# Fitting an antibody Fv to a DUF2187 domain-containing protein

This site on a DUF2187 domain-containing protein poses a mixed chemical problem. Glutamates lie among hydrophobic side chains on its strands and loops, and the C-terminal tail offers exposed backbone. A binder has to cover the greasy parts while replacing the hydrogen bonds that polar groups would otherwise make with water.

Target sequence: MLNIEVGKSYICKPIGVTNEVVGYIEHTYTNTAVVLVESYEQCDHFVIDEKQFRVLVKLTDIYAPVEMVS

Starting Fv: VH: QVQLVQSGAEVKKPGSSVKVSCKASGGTFTDYYYSWVRQAPGQGLEYLGYINPQIDLTRYNQKFKGRVTITADKSTSTAYMELSSLRSEDTAVYYCARSFIGVFSLRGLDYWGQGTMVTVSS VL: DVVMTQSPLSLPVTLGQPASISCRSSQSLYHEYLGNLLYWFQQRPGQSPRRLIYKASNRASGVPDRFSGSGSGTDFTLKISRVEAEDVGVYYCMQSLQLPPTFGQGTKLEIK

A model of the two together, with the target as the first chain:
């Protein structure tokens, strides 16, 4: 399991979203994190927009840090 | 039709500030990150930072932290870069460039503005 | 910062002949989920940079198929199979694995 840090960005698979996103860890709980979505596949736009770009991610579904989205 | 149109050339004195604009057209403004890259005369490219306007997230090259501010105005589809405490070595062409926000689409800086010459007279 | 080193810095080429530009990084550019975060740009005289290759080997839209990218990790190559007059300019590699993204010094391609 990664050492997940608030204020850092990760590739992760959000609850209720089809594809992975890159997102900034805004807050962590015991088993989940609130992630502010920075980058995502366009087919997920509607779902992510409904969630106002804040998604819930299980900590076990946070895969790798991403330092630069370019 | 994607287009990034930058503000005109500037001549500045050392110690002052400059603010360069980058107006985007074509596509949805918040579907992109907006990066700033500069090129001193006869030199290579140097990255300054970017903004994600959708979530108002900025990240900066540490070299310029404290002197560079990148902002965006969604209502006018315009990104801005302000560089303060100007020195002669800040003389360069300043480019804005954009990248699509898709994870699969990490395709780099796919469209560039025409560049803005900033001259700092010593 | 990741140091990007290009060679050669000056590349005179005869029209119709191949050209090859090397780019090496001071550390691996491989991301286990995103691949090799290495990009190539062309800057024609008096123009803004133009993206040629993204993620090491993917040709950007509108870029002729005579351009190709290869390599992984720390060692990358841009190839032009047959150089044309319009290919004159400076070529830059860029890494985007770490902040800040950094560029190589540039390779000036000229026609002999």
């Amino acid at each position: 399991m990664l050492n997940i840090e608030v204020g850092k960005s990760y590739i992760c698979k959000p609850i209720g979203v089809t594809n992975e996103v890159v997102g900034y860890i805004e807050h962590t709980y015991t088993n989940t994190a609130v992630v502010l979505v920075e980058s995502y596949e366009q087919c997920d736009h509607f779902v992510i927009d409904e969630k106002q770009f804040r998604v819930l991610v299980k900590l076990t579904d946070i895969y790798a840090p991403v330092e630069m989205v370019s | 039709q994607v287009q990034l149109v930058q503000s005109g050339a500037e001549v500045k004195k050392p110690g002052s500030s400059v603010k360069v604009s980058c107006k985007a057209s074509g596509g949805t403004f918040t579907d992109y990150y907006y990066s700033w890259v500069r090129q001193a005369p006869g030199q290579g490219l140097e990255y300054l930072g970017y903004i994600n306007p959708q979530i108002d997230l900025t990240r900066y090259n540490q070299k310029f932290k404290g002197r560079v501010t990148i902002t965006a105005d969604k209502s006018t589809s315009t990104a801005y870069m302000e560089l303060s405490s100007l020195r002669s070595e800040d003389t360069a062409v300043y480019y804005c460039a954009r990248s699509f926000i898709g994870v699969f689409s990490l395709r780099g800086l796919d469209y560039w503005g025409q560049g803005t010459m900033v001259t700092v007279s010593s | 910062d990741v140091v990007m080193t290009q060679s050669p810095l000056s590349l005179p080429v005869t029209l119709g002949q191949p050209a090859s530009i090397s780019c090496r990084s001071s550390q691996s550019l491989y991301h286990e989920y995103l691949g090799n975060l290495l990009y190539w740009f062309q800057q024609r005289p008096g123009q803004s940079p133009r993206r040629l290759i993204y993620k090491a080997s993917n040709r950007a839209s509108g870029v002729p198929d005579r351009f190709s990218g290869s390599g992984s990790g720390t060692d990358f190559t841009l190839k032009i199979s047959r150089v044309e007059a319009e290919d004159v300019g400076v070529y830059y590699c860029m890494q985007s694995l770490q902040l800040p993204p950094t560029f190589g010094q540039g390779t000036k391609l000229e026609i002999k």

All structures and binding outcomes here are predictions from modeling, not measurements. Numbering runs sequentially along each chain rather than following an antibody scheme. Binder residues are marked heavy or light, and the parent is the best design so far.

## Round 1: Light 101

Swapping light proline 101 to histidine is predicted to destabilize the complex, so the parent stays. In CDR-L3, the proline rests against target Met68, while histidine also reaches Ser70. The added contact does not explain the decline, though proline's restraint on the loop may matter.

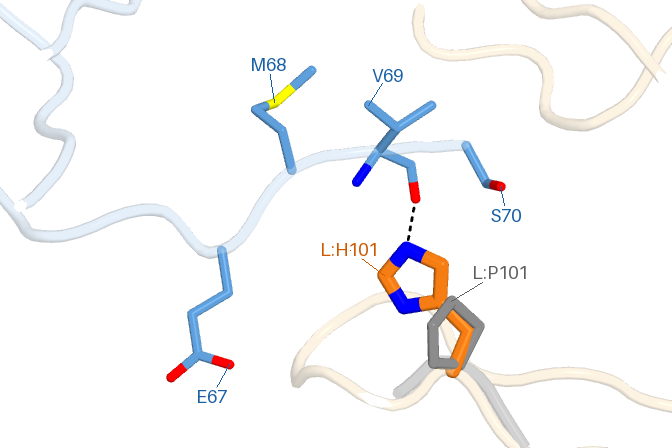
Light proline 101 (gray) to histidine (orange), with target Glu67, Met68, Val69 and Ser70 in blue. Here and below, any dashes link polar atoms that lie close in one sampled model; the text goes by what most predictions agree on, which may be fewer bonds.

## Round 2: Heavy 57, 99 and 100

After swapping heavy leucine 57 to methionine, serine 99 to asparagine and phenylalanine 100 to tyrosine, predicted affinity stands above the parent's. All three carry forward.

In CDR-H2, methionine keeps the contact with target Glu38 and extends to Tyr24. In CDR-H3, asparagine lies against target Ser70 as serine did, while tyrosine retains the packing on target Gln42 and adds a hydrogen bond. A hydroxyl suits that amide, but this round cannot apportion the credit.

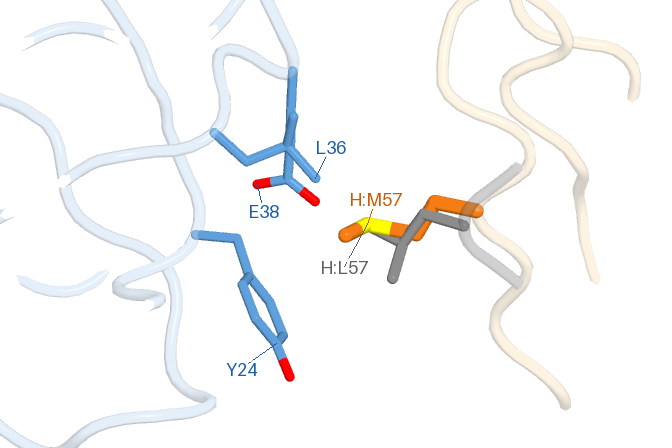
Heavy leucine 57 to methionine, beside target Tyr24, Leu36 and Glu38.

## Round 3: Light 98

With light glutamine 98 to asparagine, predicted binding holds about steady, and the parent is retained. Both CDR-L3 amides touch target Glu67, and the shorter one also hydrogen bonds to it. That bond may only repay the cost of displacing water.

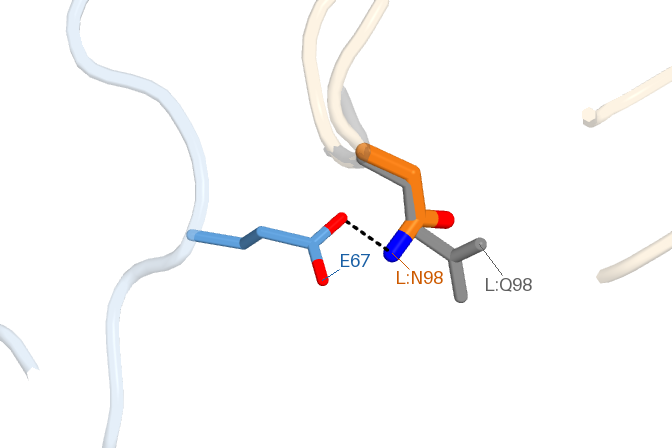
Light glutamine 98 to asparagine, beside target Glu67.

## Round 4: Heavy 55 and 106

Swapping heavy isoleucine 55 to tyrosine and leucine 106 to tyrosine is predicted to destabilize the complex severely, and both are dropped. In the parent, the CDR-H2 isoleucine nestles against target Leu36, Glu38 and Phe53, and the CDR-H3 leucine meets target Val69. The variant cannot be placed reliably, so crowding by either ring is only a guess.

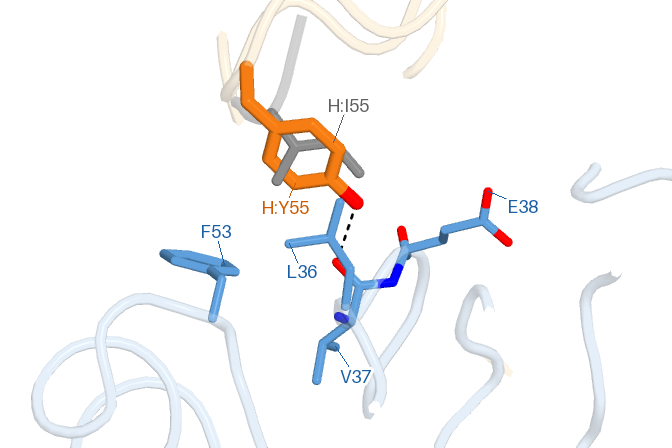
Heavy isoleucine 55 to tyrosine, with target Leu36, Val37, Glu38 and Phe53.

## Round 5: Light 34

After light leucine 34 to alanine, predicted affinity falls far below the parent's, so leucine stays. This CDR-L1 side chain covers target Val66, which a methyl group probably cannot do as well. The variant has no dependable pose, and that contact alone hardly explains so large a loss.

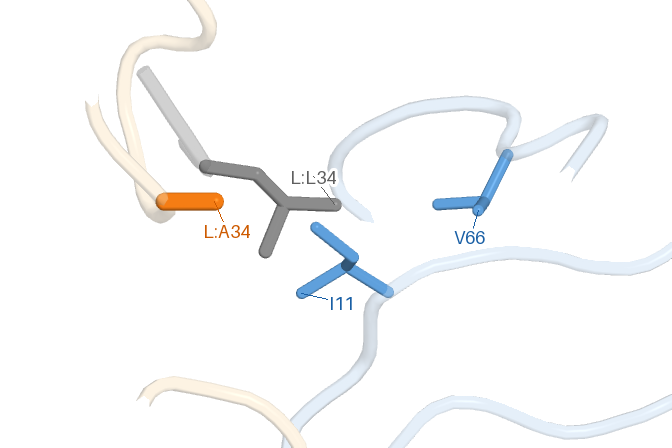
Light leucine 34 to alanine, near target Ile11 and Val66.

## Round 6: Heavy 103 and light 99

With heavy valine 103 to proline and light leucine 99 to tryptophan, predicted binding worsens sharply, and neither is kept. The CDR-H3 valine fits against target Val21, Val22, Ser39 and Tyr40, with its backbone bonded to target Glu41. The CDR-L3 leucine touches target Glu67 and Met68, bonding to the former through its backbone.

No trustworthy pose emerges for the variant. Proline's missing backbone NH and tryptophan's bulk are both plausible causes.

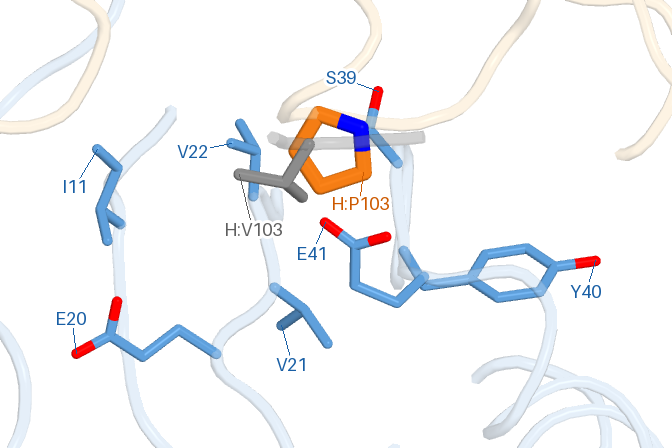
Heavy valine 103 to proline, among target Val21, Val22, Ser39, Tyr40 and Glu41.

## Round 7: Heavy 33

Swapping heavy tyrosine 33 to asparagine is predicted to stabilize the complex, making a new parent. The CDR-H1 tyrosine hydrogen bonds to target Ser39 and the Glu38 backbone, and leans on Val69. Asparagine trades these for a bond to the target's Val69 backbone.

Heavy Asn99 now bonds to that backbone too, and heavy Arg59 to the backbone of target Gly7, although light Leu99 loses its packing against target Glu67. The smaller amide may let the target's tail settle more comfortably.

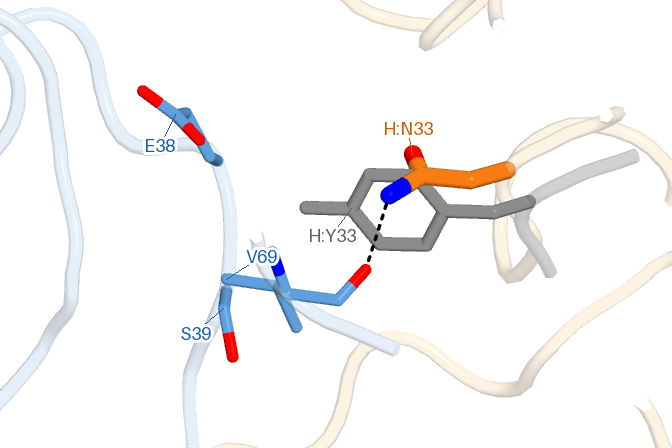
Heavy tyrosine 33 to asparagine, with target Glu38, Ser39 and Val69.

## Round 8: Heavy 59 and 103

After heavy arginine 59 to tyrosine and valine 103 to lysine, predicted affinity stands far below the parent's, and both are discarded. The CDR-H2 arginine forms a salt bridge with target Glu38 and hydrogen bonds to target Ser9 and the Gly7 backbone. Tyrosine cannot pair that charge, while lysine brings a charge to a position facing target Val21 and Val22. Either could hurt, but there is no reliable pose to consult.

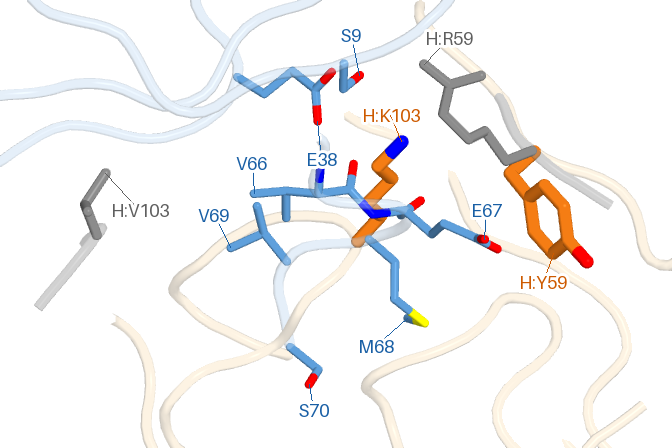
Heavy valine 103 to lysine and arginine 59 to tyrosine, laid onto the parent's pose, with target Ser9, Glu38 and Val66 through Ser70.

## Round 9: Heavy 99, 102 and 107

With heavy asparagine 99 to glycine, glycine 102 to isoleucine and arginine 107 to aspartate, predicted binding worsens greatly. The parent keeps its CDR-H3.

The new glycine gives up asparagine's hold on target Val69 and Ser70, and aspartate loses arginine's faint touch on Ser70. Isoleucine meets target Val66, whereas the old glycine skims target Ser39 through Glu41. Hydrogen bonds also vanish from heavy Asn33, heavy Phe104 and light Ser96 to target Val69, Glu41 and Ser70, respectively, suggesting that the loop has shifted.

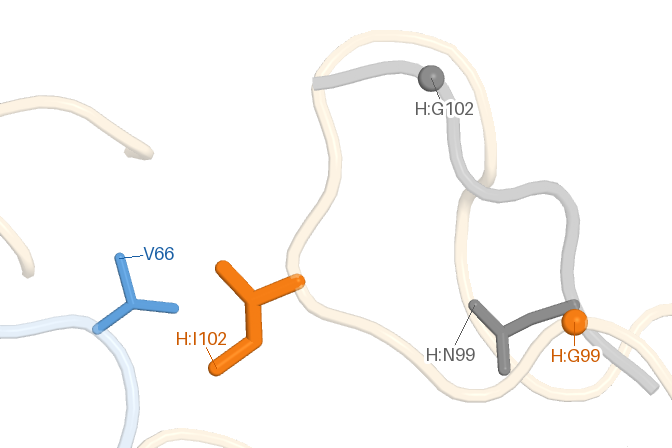
Heavy glycine 102 to isoleucine and asparagine 99 to glycine, with the parent laid onto the new pose near target Val66.

## Round 10: Heavy 55 and 99

Swapping heavy isoleucine 55 to valine and asparagine 99 to serine is predicted to destabilize the complex, so neither carries forward. Valine still meets target Leu36 and Phe53 but misses Glu38. Serine stays against target Ser70 without bonding to the Val69 backbone, and light Ser96 loses its bond to target Ser70. Either shortened side chain may lack the necessary reach.

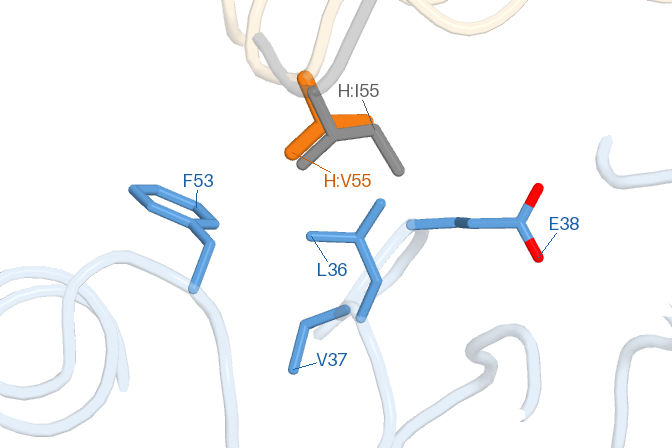
Heavy isoleucine 55 to valine, with target Leu36, Val37, Glu38 and Phe53.

## Round 11: Light 33

After light tyrosine 33 to alanine, predicted affinity stands below the parent's, and tyrosine stays. Its ring spreads from CDR-L1 across target Ile11, Tyr63 and Ala64, whereas alanine only grazes Ile11.

CDR-H3 gains backbone bonds to target Tyr40 and Gln42 and packing on Val21. However, heavy Asn52 and Ile55 lose contacts with target Glu38, and heavy Asn99 loses its bond to target Val69. The gains apparently cannot offset these losses and the uncovered hydrophobic patch.

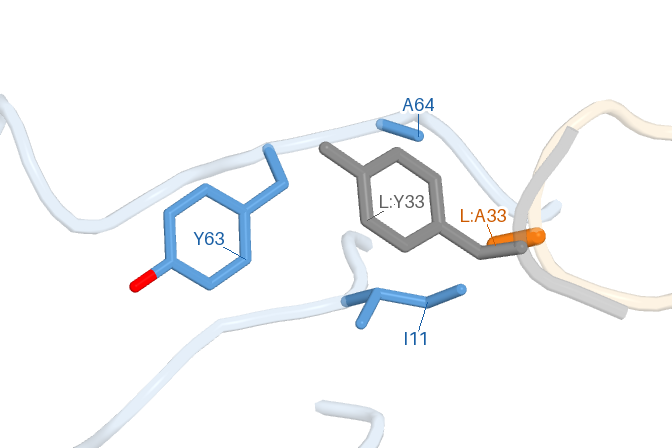
Light tyrosine 33 to alanine, facing target Ile11, Tyr63 and Ala64.

## Round 12: Heavy 106 and light 99

With heavy leucine 106 to asparagine and light leucine 99 to asparagine, predicted binding improves, and both join the parent. Heavy Asn106 only brushes target Val69 and Ser70, where leucine presses on Val69. Light Asn99 keeps the backbone bond to target Glu67 and picks up Met68.

Heavy Tyr50 now lies against target Val69 and Ser70 and bonds to the Val69 backbone. Meanwhile, heavy Arg59, Asn99 and Val103 lose bonds to target Gly7, Val69 and Ser39, respectively. The pair may help indirectly, by letting the tail settle onto heavy Tyr50.

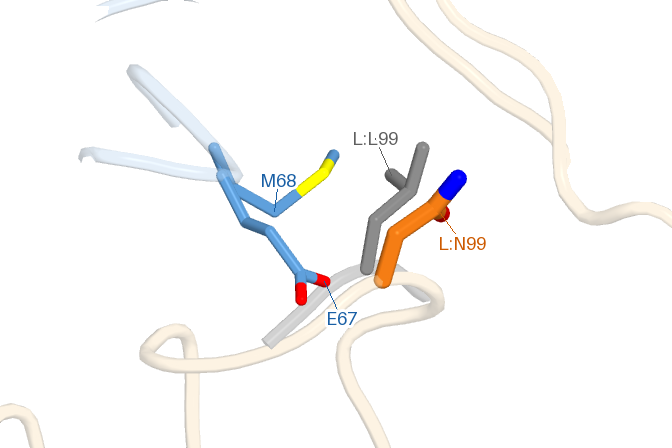
Light leucine 99 to asparagine, beside target Glu67 and Met68.

## Round 13: Heavy 57 and 101, light 99

Swapping heavy methionine 57 to leucine, heavy isoleucine 101 to valine and light asparagine 99 to leucine is predicted to destabilize the complex. The parent stands.

Both leucines preserve the existing contacts, so reaching target Tyr24 does not require methionine. In CDR-H3, valine keeps the backbone bonds to target Ser39 and Tyr40 but no longer packs against Tyr40. Heavy Tyr50 also loses its packing on target Val69 and Ser70. Looser fit in either place could account for the decline.

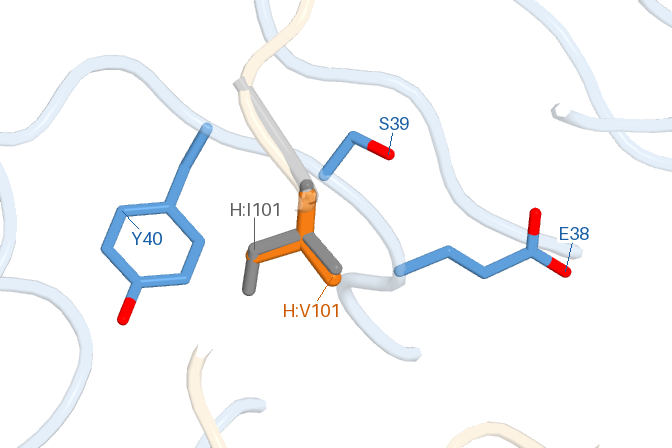
Heavy isoleucine 101 to valine, alongside target Glu38, Ser39 and Tyr40.

## Round 14: Heavy 102, light 96 and 99

After heavy glycine 102 to arginine, light serine 96 to tyrosine and light asparagine 99 to arginine, predicted affinity lies far below the parent's. None is kept.

Locally, each looks productive. Heavy Arg102 goes beyond glycine's glancing contacts to engage target Tyr40, Gln42 and His45. In CDR-L3, tyrosine presses on target Met68 and Ser70, which serine only skims, and arginine adds a bond to the target's Glu67 backbone. Yet heavy Tyr50 loses its grip on target Val69 and Ser70, suggesting that the added bulk displaces the tail.

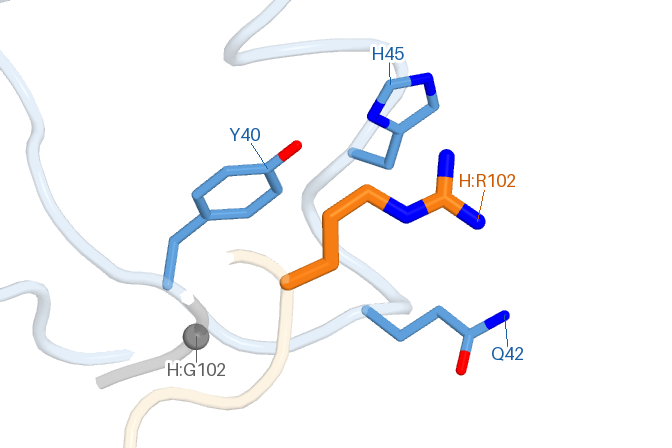
Heavy glycine 102 to arginine, with the parent laid onto the new pose near target Tyr40, Gln42 and His45.

## Round 15: Heavy 103 and light 96

With heavy valine 103 to tryptophan and light serine 96 to glutamine, predicted binding worsens steeply, and both are dropped. Tryptophan reaches target Ile11 and Glu20 but leaves Val21, and its backbone bonds to target Ser39 and Tyr40 instead of Glu41. Glutamine turns a faint contact with target Ser70 into a hydrogen bond.

Heavy Tyr50 loses target Val69, and heavy Phe104 loses target Ile11. The larger residues seem to gain contacts at their neighbors' expense.

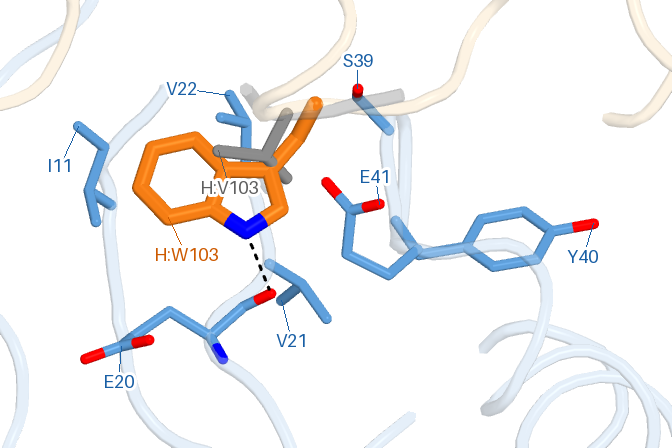
Heavy valine 103 to tryptophan, among target Ile11, Glu20 through Val22, and Ser39 through Glu41.

## Round 16: Heavy 55

Swapping heavy isoleucine 55 to arginine is predicted to destabilize the complex greatly, so isoleucine stays. Arginine touches target Phe53 but loses Leu36 and Glu38, forming no salt bridge. New hydrogen bonds appear elsewhere, while heavy Tyr50 loses its bond to target Val69 and heavy Val103 its packing on target Tyr40. Together with the tyrosine and valine rounds, this suggests a patch suited to isoleucine's size and nonpolar shape.

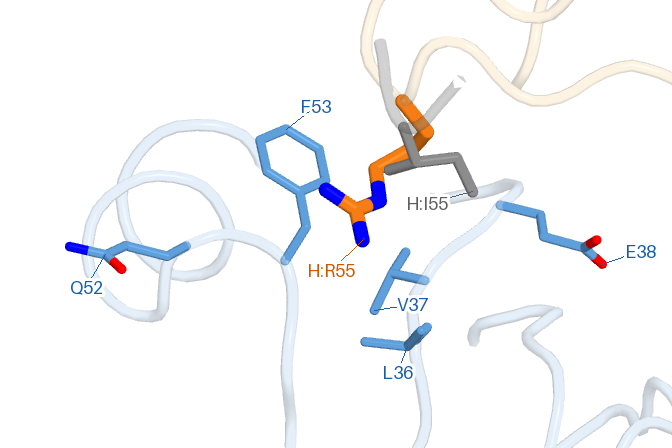
Heavy isoleucine 55 to arginine, with target Leu36, Val37, Glu38, Gln52 and Phe53.

## Round 17: Heavy 31

After heavy aspartate 31 to tyrosine, predicted affinity stands roughly level with the parent's, and the swap is not adopted. The CDR-H1 aspartate scarcely reaches target Tyr40 and Gln42. Tyrosine instead meets target His45, and heavy Phe104 picks up target Glu20. This is probably a tolerant position on the rim.

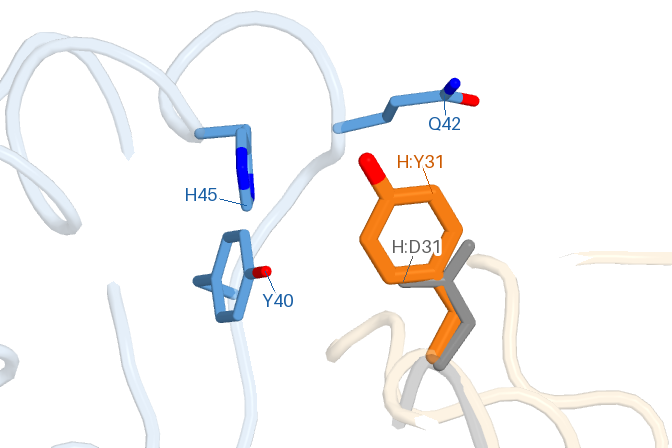
Heavy aspartate 31 to tyrosine, near target Tyr40, Gln42 and His45.

## What the predictions favor

The best design is the parent from round 12, predicted to bind far better than the start. Its new residues are heavy Asn33, Met57, Asn99, Tyr100 and Asn106, plus light Asn99.

Final Fv: VH: QVQLVQSGAEVKKPGSSVKVSCKASGGTFTDYNYSWVRQAPGQGLEYLGYINPQIDMTRYNQKFKGRVTITADKSTSTAYMELSSLRSEDTAVYYCARNYIGVFSNRGLDYWGQGTMVTVSS VL: DVVMTQSPLSLPVTLGQPASISCRSSQSLYHEYLGNLLYWFQQRPGQSPRRLIYKASNRASGVPDRFSGSGSGTDFTLKISRVEAEDVGVYYCMQSLQNPPTFGQGTKLEIK

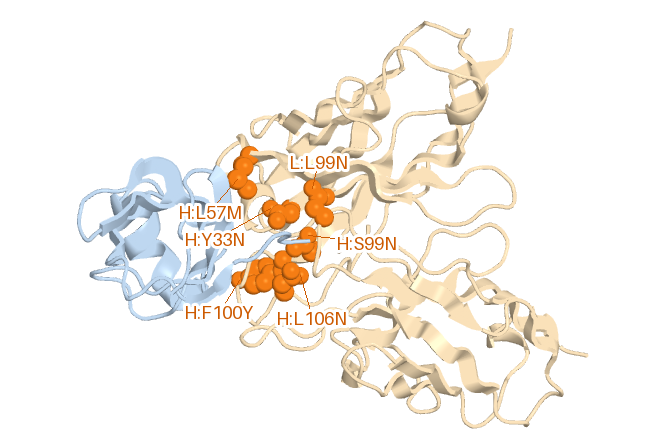
The final complex, with the target pale blue, the binder pale orange and side chains that differ from the start as orange spheres.

On the target's hydrophobic patches, the predictions favor closely fitted side chains. Single swaps support heavy Ile55 against target Leu36 and Phe53, light Leu34 against target Val66, and the ring of light Tyr33 over target Ile11, Tyr63 and Ala64.

Combined swaps argue less directly for keeping heavy Ile101, Gly102 and Val103, a compact stretch that bonds through its backbone along target Ser39 to Glu41. The same caution applies to the positive charge of heavy Arg59 opposite target Glu38.

Around the target's tail, the models prefer small amides: asparagine at heavy 33 and, as parts of combinations, at heavy 99, heavy 106 and light 99. Light Pro101 rests on target Met68, while the ring of heavy Tyr50 supports target Met68 through Ser70.

The predictions argue against trimming the hydrophobic anchors, putting arginine at heavy 55, or adding bulk at heavy 102, heavy 103 and light 96. A swap can add contacts and still lower predicted affinity, so check what its neighbors lose.